Interviewer: A glutamate sits among hydrophobic strand residues on our target, a Bacillota protein containing a ParE-like toxin domain from a type II toxin-antitoxin system. The binder is an antibody Fv.

Target: MYELVVLNSAAKQLSKFDKPVRNKIIAVLGEIAANPFIGDRLKGDLATLYSYHLKAAGVEYRIAYQIKEQEVVVIVM

Starting binder: VH: EVQLVQSGAEVKKPGASVKVSCKASGYNFTFHPIHWVRQAPGQGLEWIGYISVEFDANTYRRKFQGRVTMTADTSTSTVYMELSSLRSEDTAVYYCARLYLGGDDDDPSDYWGQGTLVTVSS VL: DVQVTQSPSSLSASVGDRVTITCRSSQSVDDSFGGNDLSWYLHKPGKAPQLLIYETSNRASGVPDRFSGSGSGTDFTLTISSLQPEDFATYYCQQIDYNRATFGQGTKVEIK

Predicted complex (target, then binder):
Amino acid sequence: MYELVVLNSAAKQLSKFDKPVRNKIIAVLGEIAANPFIGDRLKGDLATLYSYHLKAAGVEYRIAYQIKEQEVVVIVM
Amino acid sequence: EVQLVQSGAEVKKPGASVKVSCKASGYNFTFHPIHWVRQAPGQGLEWIGYISVEFDANTYRRKFQGRVTMTADTSTSTVYMELSSLRSEDTAVYYCARLYLGGDDDDPSDYWGQGTLVTVSS
Amino acid sequence: DVQVTQSPSSLSASVGDRVTITCRSSQSVDDSFGGNDLSWYLHKPGKAPQLLIYETSNRASGVPDRFSGSGSGTDFTLTISSLQPEDFATYYCQQIDYNRATFGQGTKVEIK
């Protein structure tokens, strides 16, 4: 179980989505915190970065995050 | 108008616990983390940790890990900080704050409670 | 944990003087995905702390133009271009490291 750290810029992006989309993204963040390896690991020098894809309201969203020891750091949505 | 209103001063004996409340109003309480910062007499500001209701996430400064617990009651828009195993060096004014942590924000302001004096004496 | 050290610990100056306070952090601000920032606070006795500068150089709402911030990496500076009587206070730099805040030890500015 990893602790979830959502950077302020990511939290601000989230606040701009309609409530149904926002709630789905928050649920996905909980799933990533429980098992952060469900996302796709990026290649090369970005080896600590992961990307998770989801669809909400017909739109594709991506969540970029890092795994730092016992924390999942959400960077961009 | 954003307001953070804290509970009143407390006097405690060493070994006891204290629970300080911070009631938020004027904004959507769940969207902004609440930080706790203290200042002991003659000392500087010391960050204790934060609680995020939105993300169900708590982070504490390592020094306080195991002694501090932060909780929230969304029905009353109130956060609580509980500090256990009190020592005389825990005597301080404790602040809750909605800190500005950067990012693309149109409101680059932070908001602080009025402070709560906790005195720990034998 | 990040360590933040201010210099000087205190200073005394006259109204109208230019005052400079420096801040050094054990961890660079430049090497983060936006998770690291440097801010400056003013704190007067009996009042809550007040944000002066965020993200190195940006003034917070209502902060006078005489306050400015600069720096990069681990070394940062707060400048008060023309000290006013209301500026006597203790000033803190604060580093945010992935939502964790660390305050410097403070610099007390006294007005002669």

How do they meet?

Designer: That glutamate, E71, pairs with VL R100, while VH F55 lies against V6, A11, L14 and L29. Binder residues carry VH or VL, unprefixed residues are the target's, and numbering runs sequentially along each chain. All structures and shifts in binding here come from computation, not laboratory measurement.

Interviewer: VH A57, in CDR-H2, grazes L4. Is my colleague right that VH A57V binds more poorly than the starting design?

Designer: No, predicted binding is far stronger, making this the incumbent, the design to beat. Valine rests against L4, its extra methyl groups probably closing a gap.

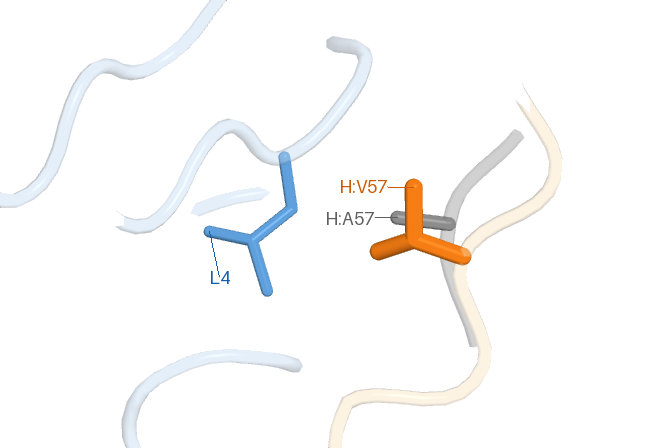
VH A57V beside L4, with the old side chain gray, the new one orange and the target blue. Here and below, any dashes link polar atoms that lie close in one sampled model; the description keeps to bonds found in a majority of the models.

Interviewer: VL Y98, in CDR-L3, touches L7 and V73. With VL Y98L, would binding suffer?

Designer: Yes, it is predicted to. Leucine keeps V73 but loses L7, perhaps lacking the ring's reach.

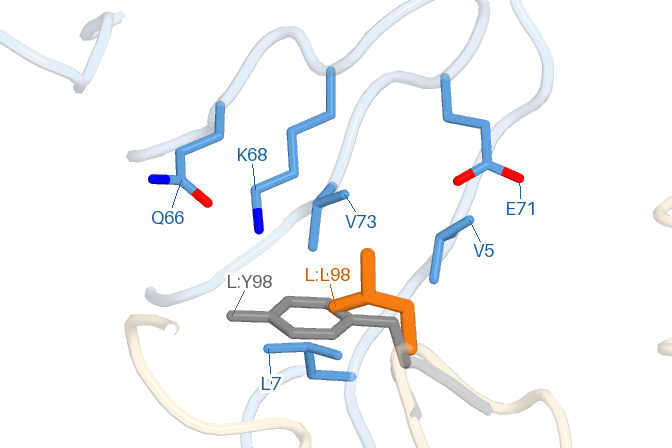
VL Y98L near L7 and V73.

Interviewer: What follows if VL Y98R replaces that same tyrosine against L7 and V73?

Designer: Modelled binding strengthens, and this becomes the incumbent. Arginine retains V73 and forms a salt bridge with E71, which seems to outweigh losing L7.

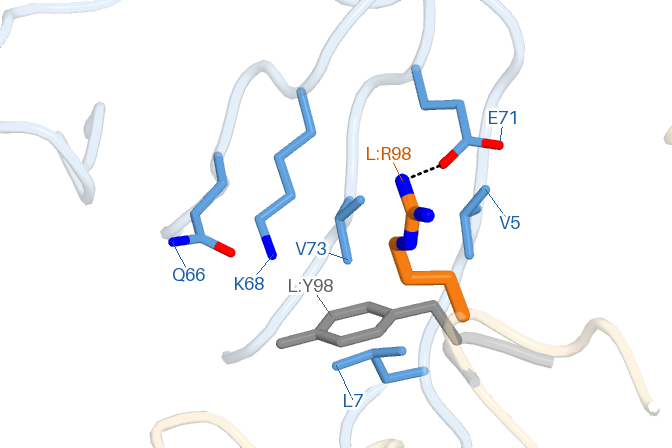
VL Y98R near L7, E71 and V73.

Interviewer: VH Y50, in CDR-H2, only brushes L4. Does VH Y50W hurt?

Designer: Yes, predicted binding falls steeply. The larger ring may not fit, but the pose is too uncertain for contacts to explain the loss.

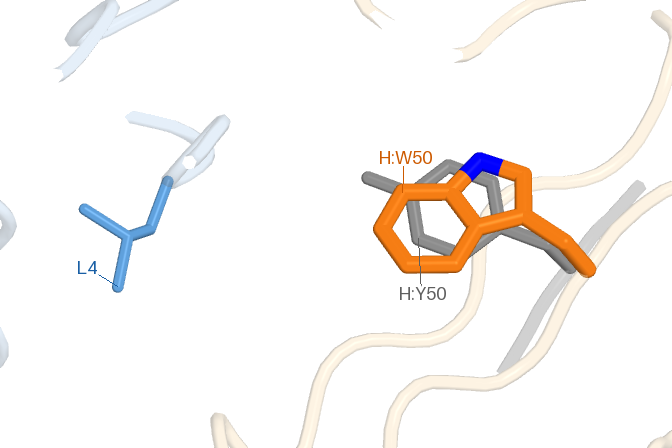
VH Y50W beside L4.

Interviewer: VH F31, in CDR-H1, lies against R22 and, since the valine change, S15. Suppose VH F31K were present. Would the binder be poorer?

Designer: No, it is expected to be about as good, so the incumbent stays. Lysine brings positive charge near R22, but its flexibility may soften the repulsion.

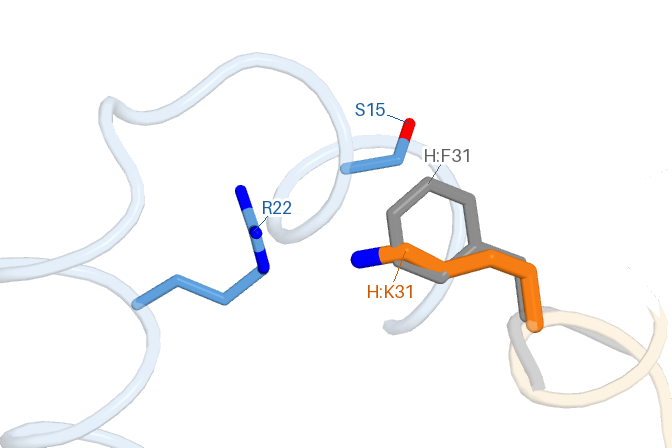
VH F31K near S15 and R22.

Interviewer: VL F33, in CDR-L1, touches L49, Q66 and I75. My colleague expects VL F33M to weaken binding. Do you agree?

Designer: No, computed binding is comparable. Methionine loses Q66 but still covers L49 and I75, suggesting that the hydrophobic contacts suffice.

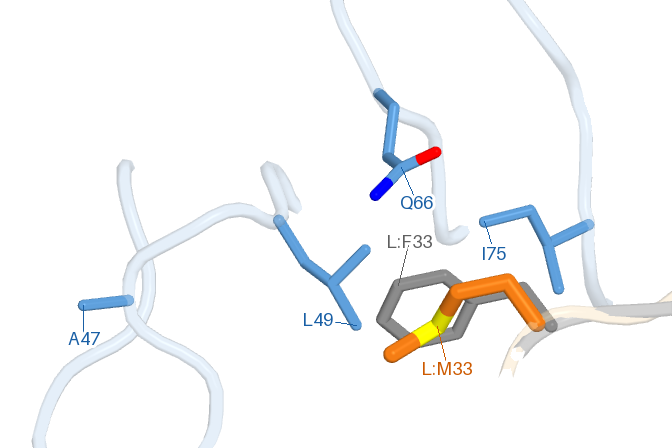
VL F33M near L49, Q66 and I75.

Interviewer: Back at VH F31, against S15 and R22, would binding suffer with VH F31D?

Designer: No, the prediction holds steady. Aspartate hardly reaches R22, despite the opposite charge. With either charge tolerated, this position probably contributes little.

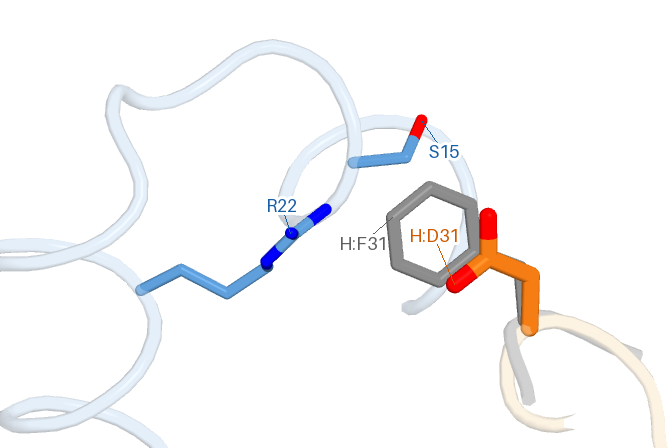
VH F31D near S15 and R22.

Interviewer: VL R98 pairs with E71 and touches V73, while VL R100 now bridges E3 and E71. What do VL R98Y and VL R100K do together?

Designer: Predicted binding becomes much weaker. Tyrosine touches L7 and V73 but forfeits the salt bridge, and lysine holds only E71. Thinning this charged network is the likely cause, though the lysine's share isn't isolated.

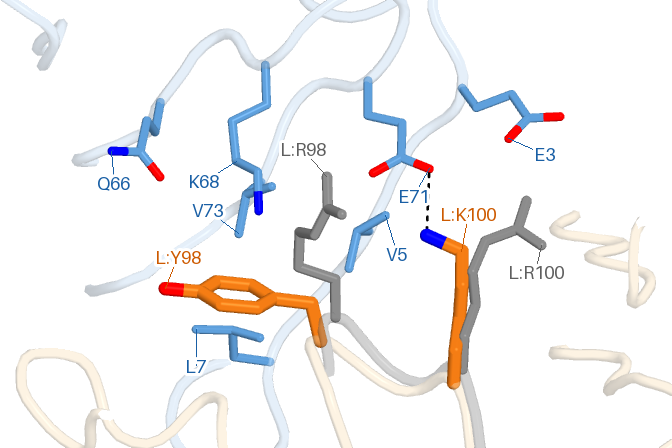
VL R98Y and VL R100K near E3, L7, E71 and V73.

Interviewer: Does VL R98E hurt, replacing the arginine that meets E71 and V73?

Designer: Yes, modelled binding weakens. Glutamate keeps V73 and pairs with K68, but sits near E71, where repulsion plausibly costs more than the new bridge returns.

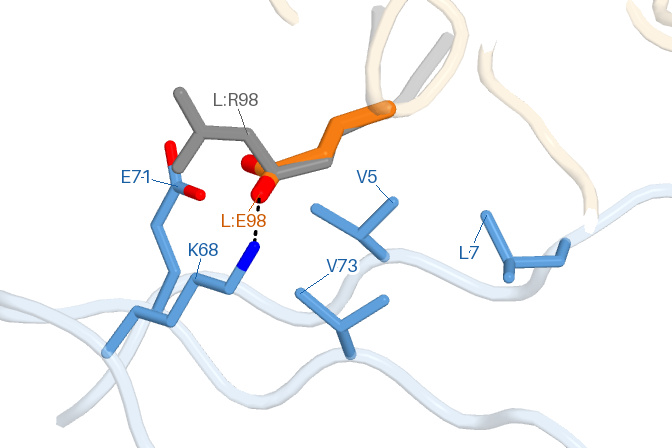
VL R98E near K68, E71 and V73.

Interviewer: VH F55, in CDR-H2, now touches V6, A11, L14, I26 and L29, and VL R98 meets E71 and V73. Suppose we had VH F55W with VL R98K. A poorer binder?

Designer: Yes, far poorer in the prediction. Both replacements keep those partners, although VL F33 loses Q66, so the contacts explain little. Tryptophan's bulk or lysine's different bonding geometry could be responsible, but this design can't separate them.

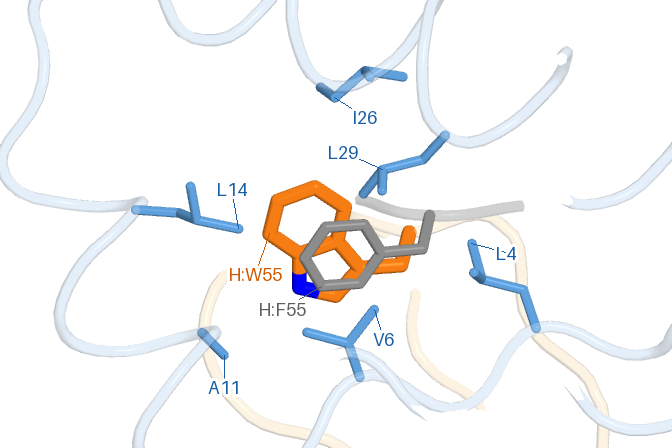
VH F55W among V6, A11, L14, I26 and L29.

Interviewer: In CDR-H2, VH S52 has no stable contact, and VH E54 skims L14, R22 and I26. Is my colleague correct that VH S52F with VH E54M binds worse?

Designer: No, it is predicted to bind more strongly, and both changes enter the incumbent. Phenylalanine settles against A11 and methionine against A11 and I26, while VH D104 stops packing against K12. The pair probably helps by covering nonpolar helical surface.

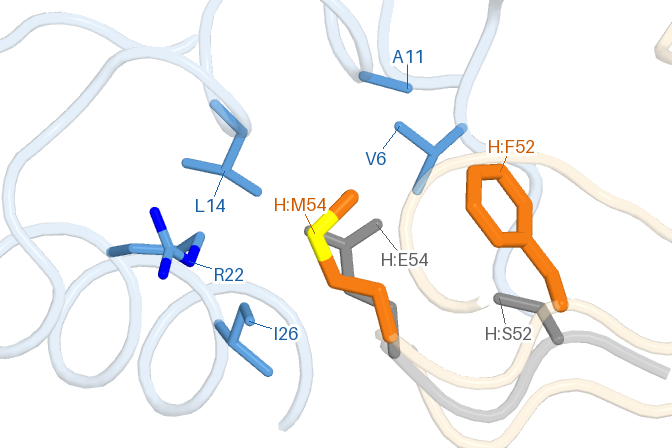
VH S52F and VH E54M near A11, L14, R22 and I26.

Interviewer: VH F55 now contacts L4, V6, L14, I26 and L29. Would binding suffer with VH F55S?

Designer: No, computed binding stays level. Serine keeps only V6, but VH F52 gains V6, and VH M54 trades I26 for L14 and S15. These neighbours may compensate for the missing ring. The incumbent retains phenylalanine.

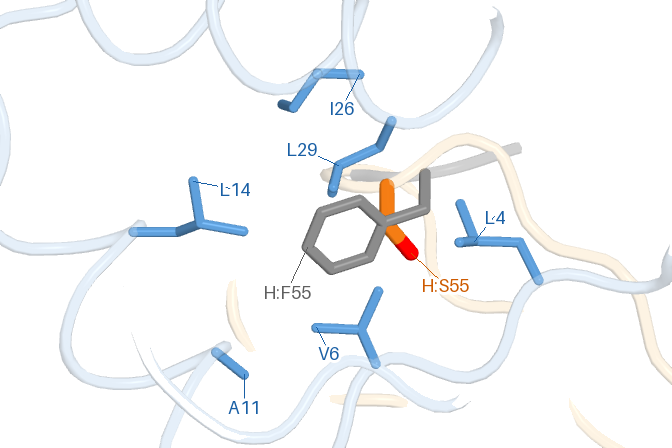
VH F55S among L4, V6, L14, I26 and L29.

Interviewer: VH D106, in CDR-H3, forms a salt bridge with K12. What consequence does VH D106Q have?

Designer: Essentially none for predicted binding. Glutamine makes no lasting contact, so the bridge seems dispensable, perhaps because VH D104 also pairs with K12 in the incumbent.

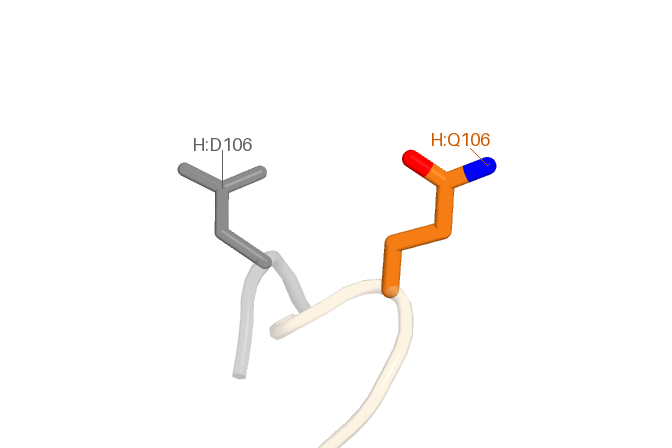
VH D106Q, with the old binder overlaid on the new pose and no target residue near enough to draw.

Interviewer: VH M54 touches A11 and I26. Does VH M54L hurt?

Designer: No, modelled binding is about the same, and methionine stays. Leucine retains only I26, which may be enough here.

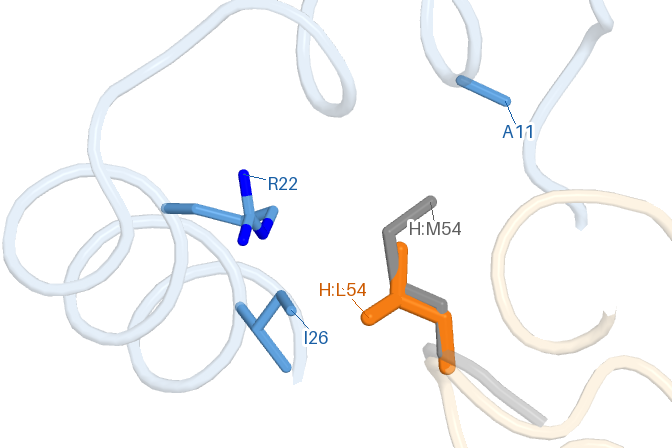
VH M54L near A11, R22 and I26.

Interviewer: VL N99, in CDR-L3, rests on V5 and hydrogen-bonds to the backbone of V6. Suppose it became glycine, VL N99G. Would the binder be poorer?

Designer: Yes, it is predicted to be much poorer. Both contacts disappear, probably removing an anchor on the strand, and glycine may also loosen the loop.

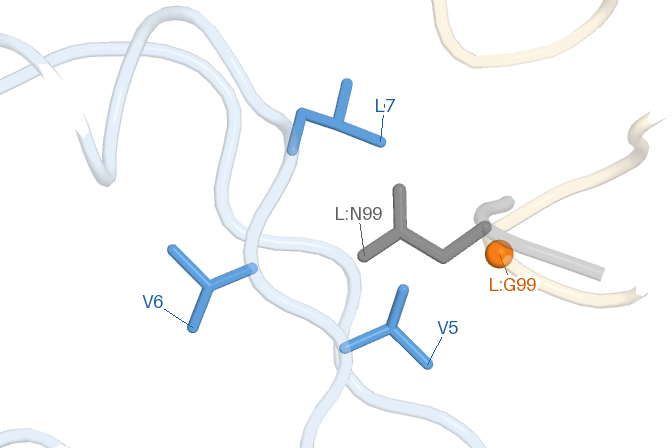
VL N99G beside V5, V6 and L7.

Interviewer: VH F52 lies against A11. My colleague thinks VH F52L binds less well than the incumbent. Your opinion?

Designer: The prediction agrees. Leucine merely grazes V6, and VH M54 loses A11 as well. The ring may both cover the helix and position its neighbour.

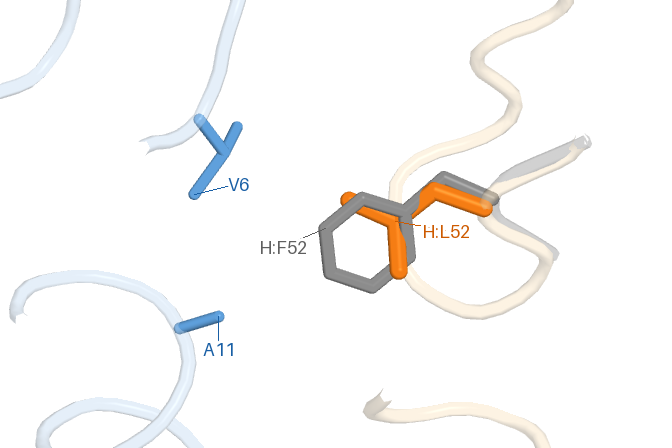
VH F52L near V6 and A11.

Interviewer: Which design ranks highest overall?

Designer: The one carrying VH S52F, VH E54M, VH A57V and VL Y98R. Its interface is confidently modelled, and its predicted binding is far better than the start's.

Its sequence: VH: EVQLVQSGAEVKKPGASVKVSCKASGYNFTFHPIHWVRQAPGQGLEWIGYIFVMFDVNTYRRKFQGRVTMTADTSTSTVYMELSSLRSEDTAVYYCARLYLGGDDDDPSDYWGQGTLVTVSS VL: DVQVTQSPSSLSASVGDRVTITCRSSQSVDDSFGGNDLSWYLHKPGKAPQLLIYETSNRASGVPDRFSGSGSGTDFTLTISSLQPEDFATYYCQQIDRNRATFGQGTKVEIK

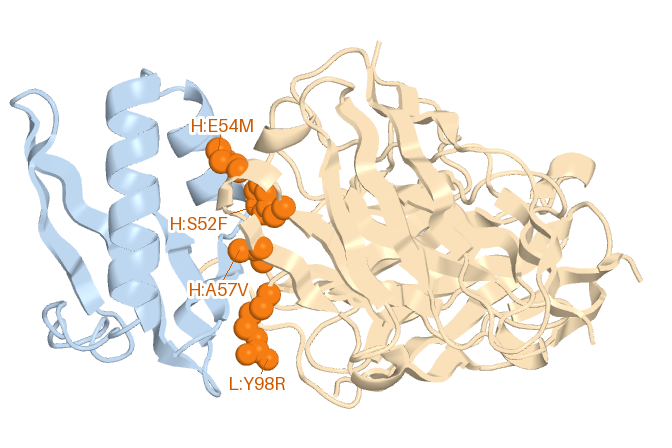
The whole final complex, with the target pale blue, the binder pale orange and side chains differing from the start as orange spheres.

Interviewer: So what does this target want from a binder?

Designer: Along the strands, the predictions favor VL R98 and VL R100 facing the acidic patch of E71 and E3, VL N99 bonding to the V6 backbone, and VH V57 reaching L4. Against the helices, they favor a hydrophobic CDR-H2, with aromatic VH F52 and methionine or leucine at VH 54. With VH F52 and VH M54 present, VH 55 can be small. VH 31 and VH 106 appear permissive, and VL 33 accepts methionine.

They argue against leucine or glutamate at VL 98, glycine at VL 99, tryptophan at VH 50 and leucine at VH 52. They also disfavor replacing both CDR-L3 arginines with tyrosine and lysine, or combining VH F55W with VL R98K.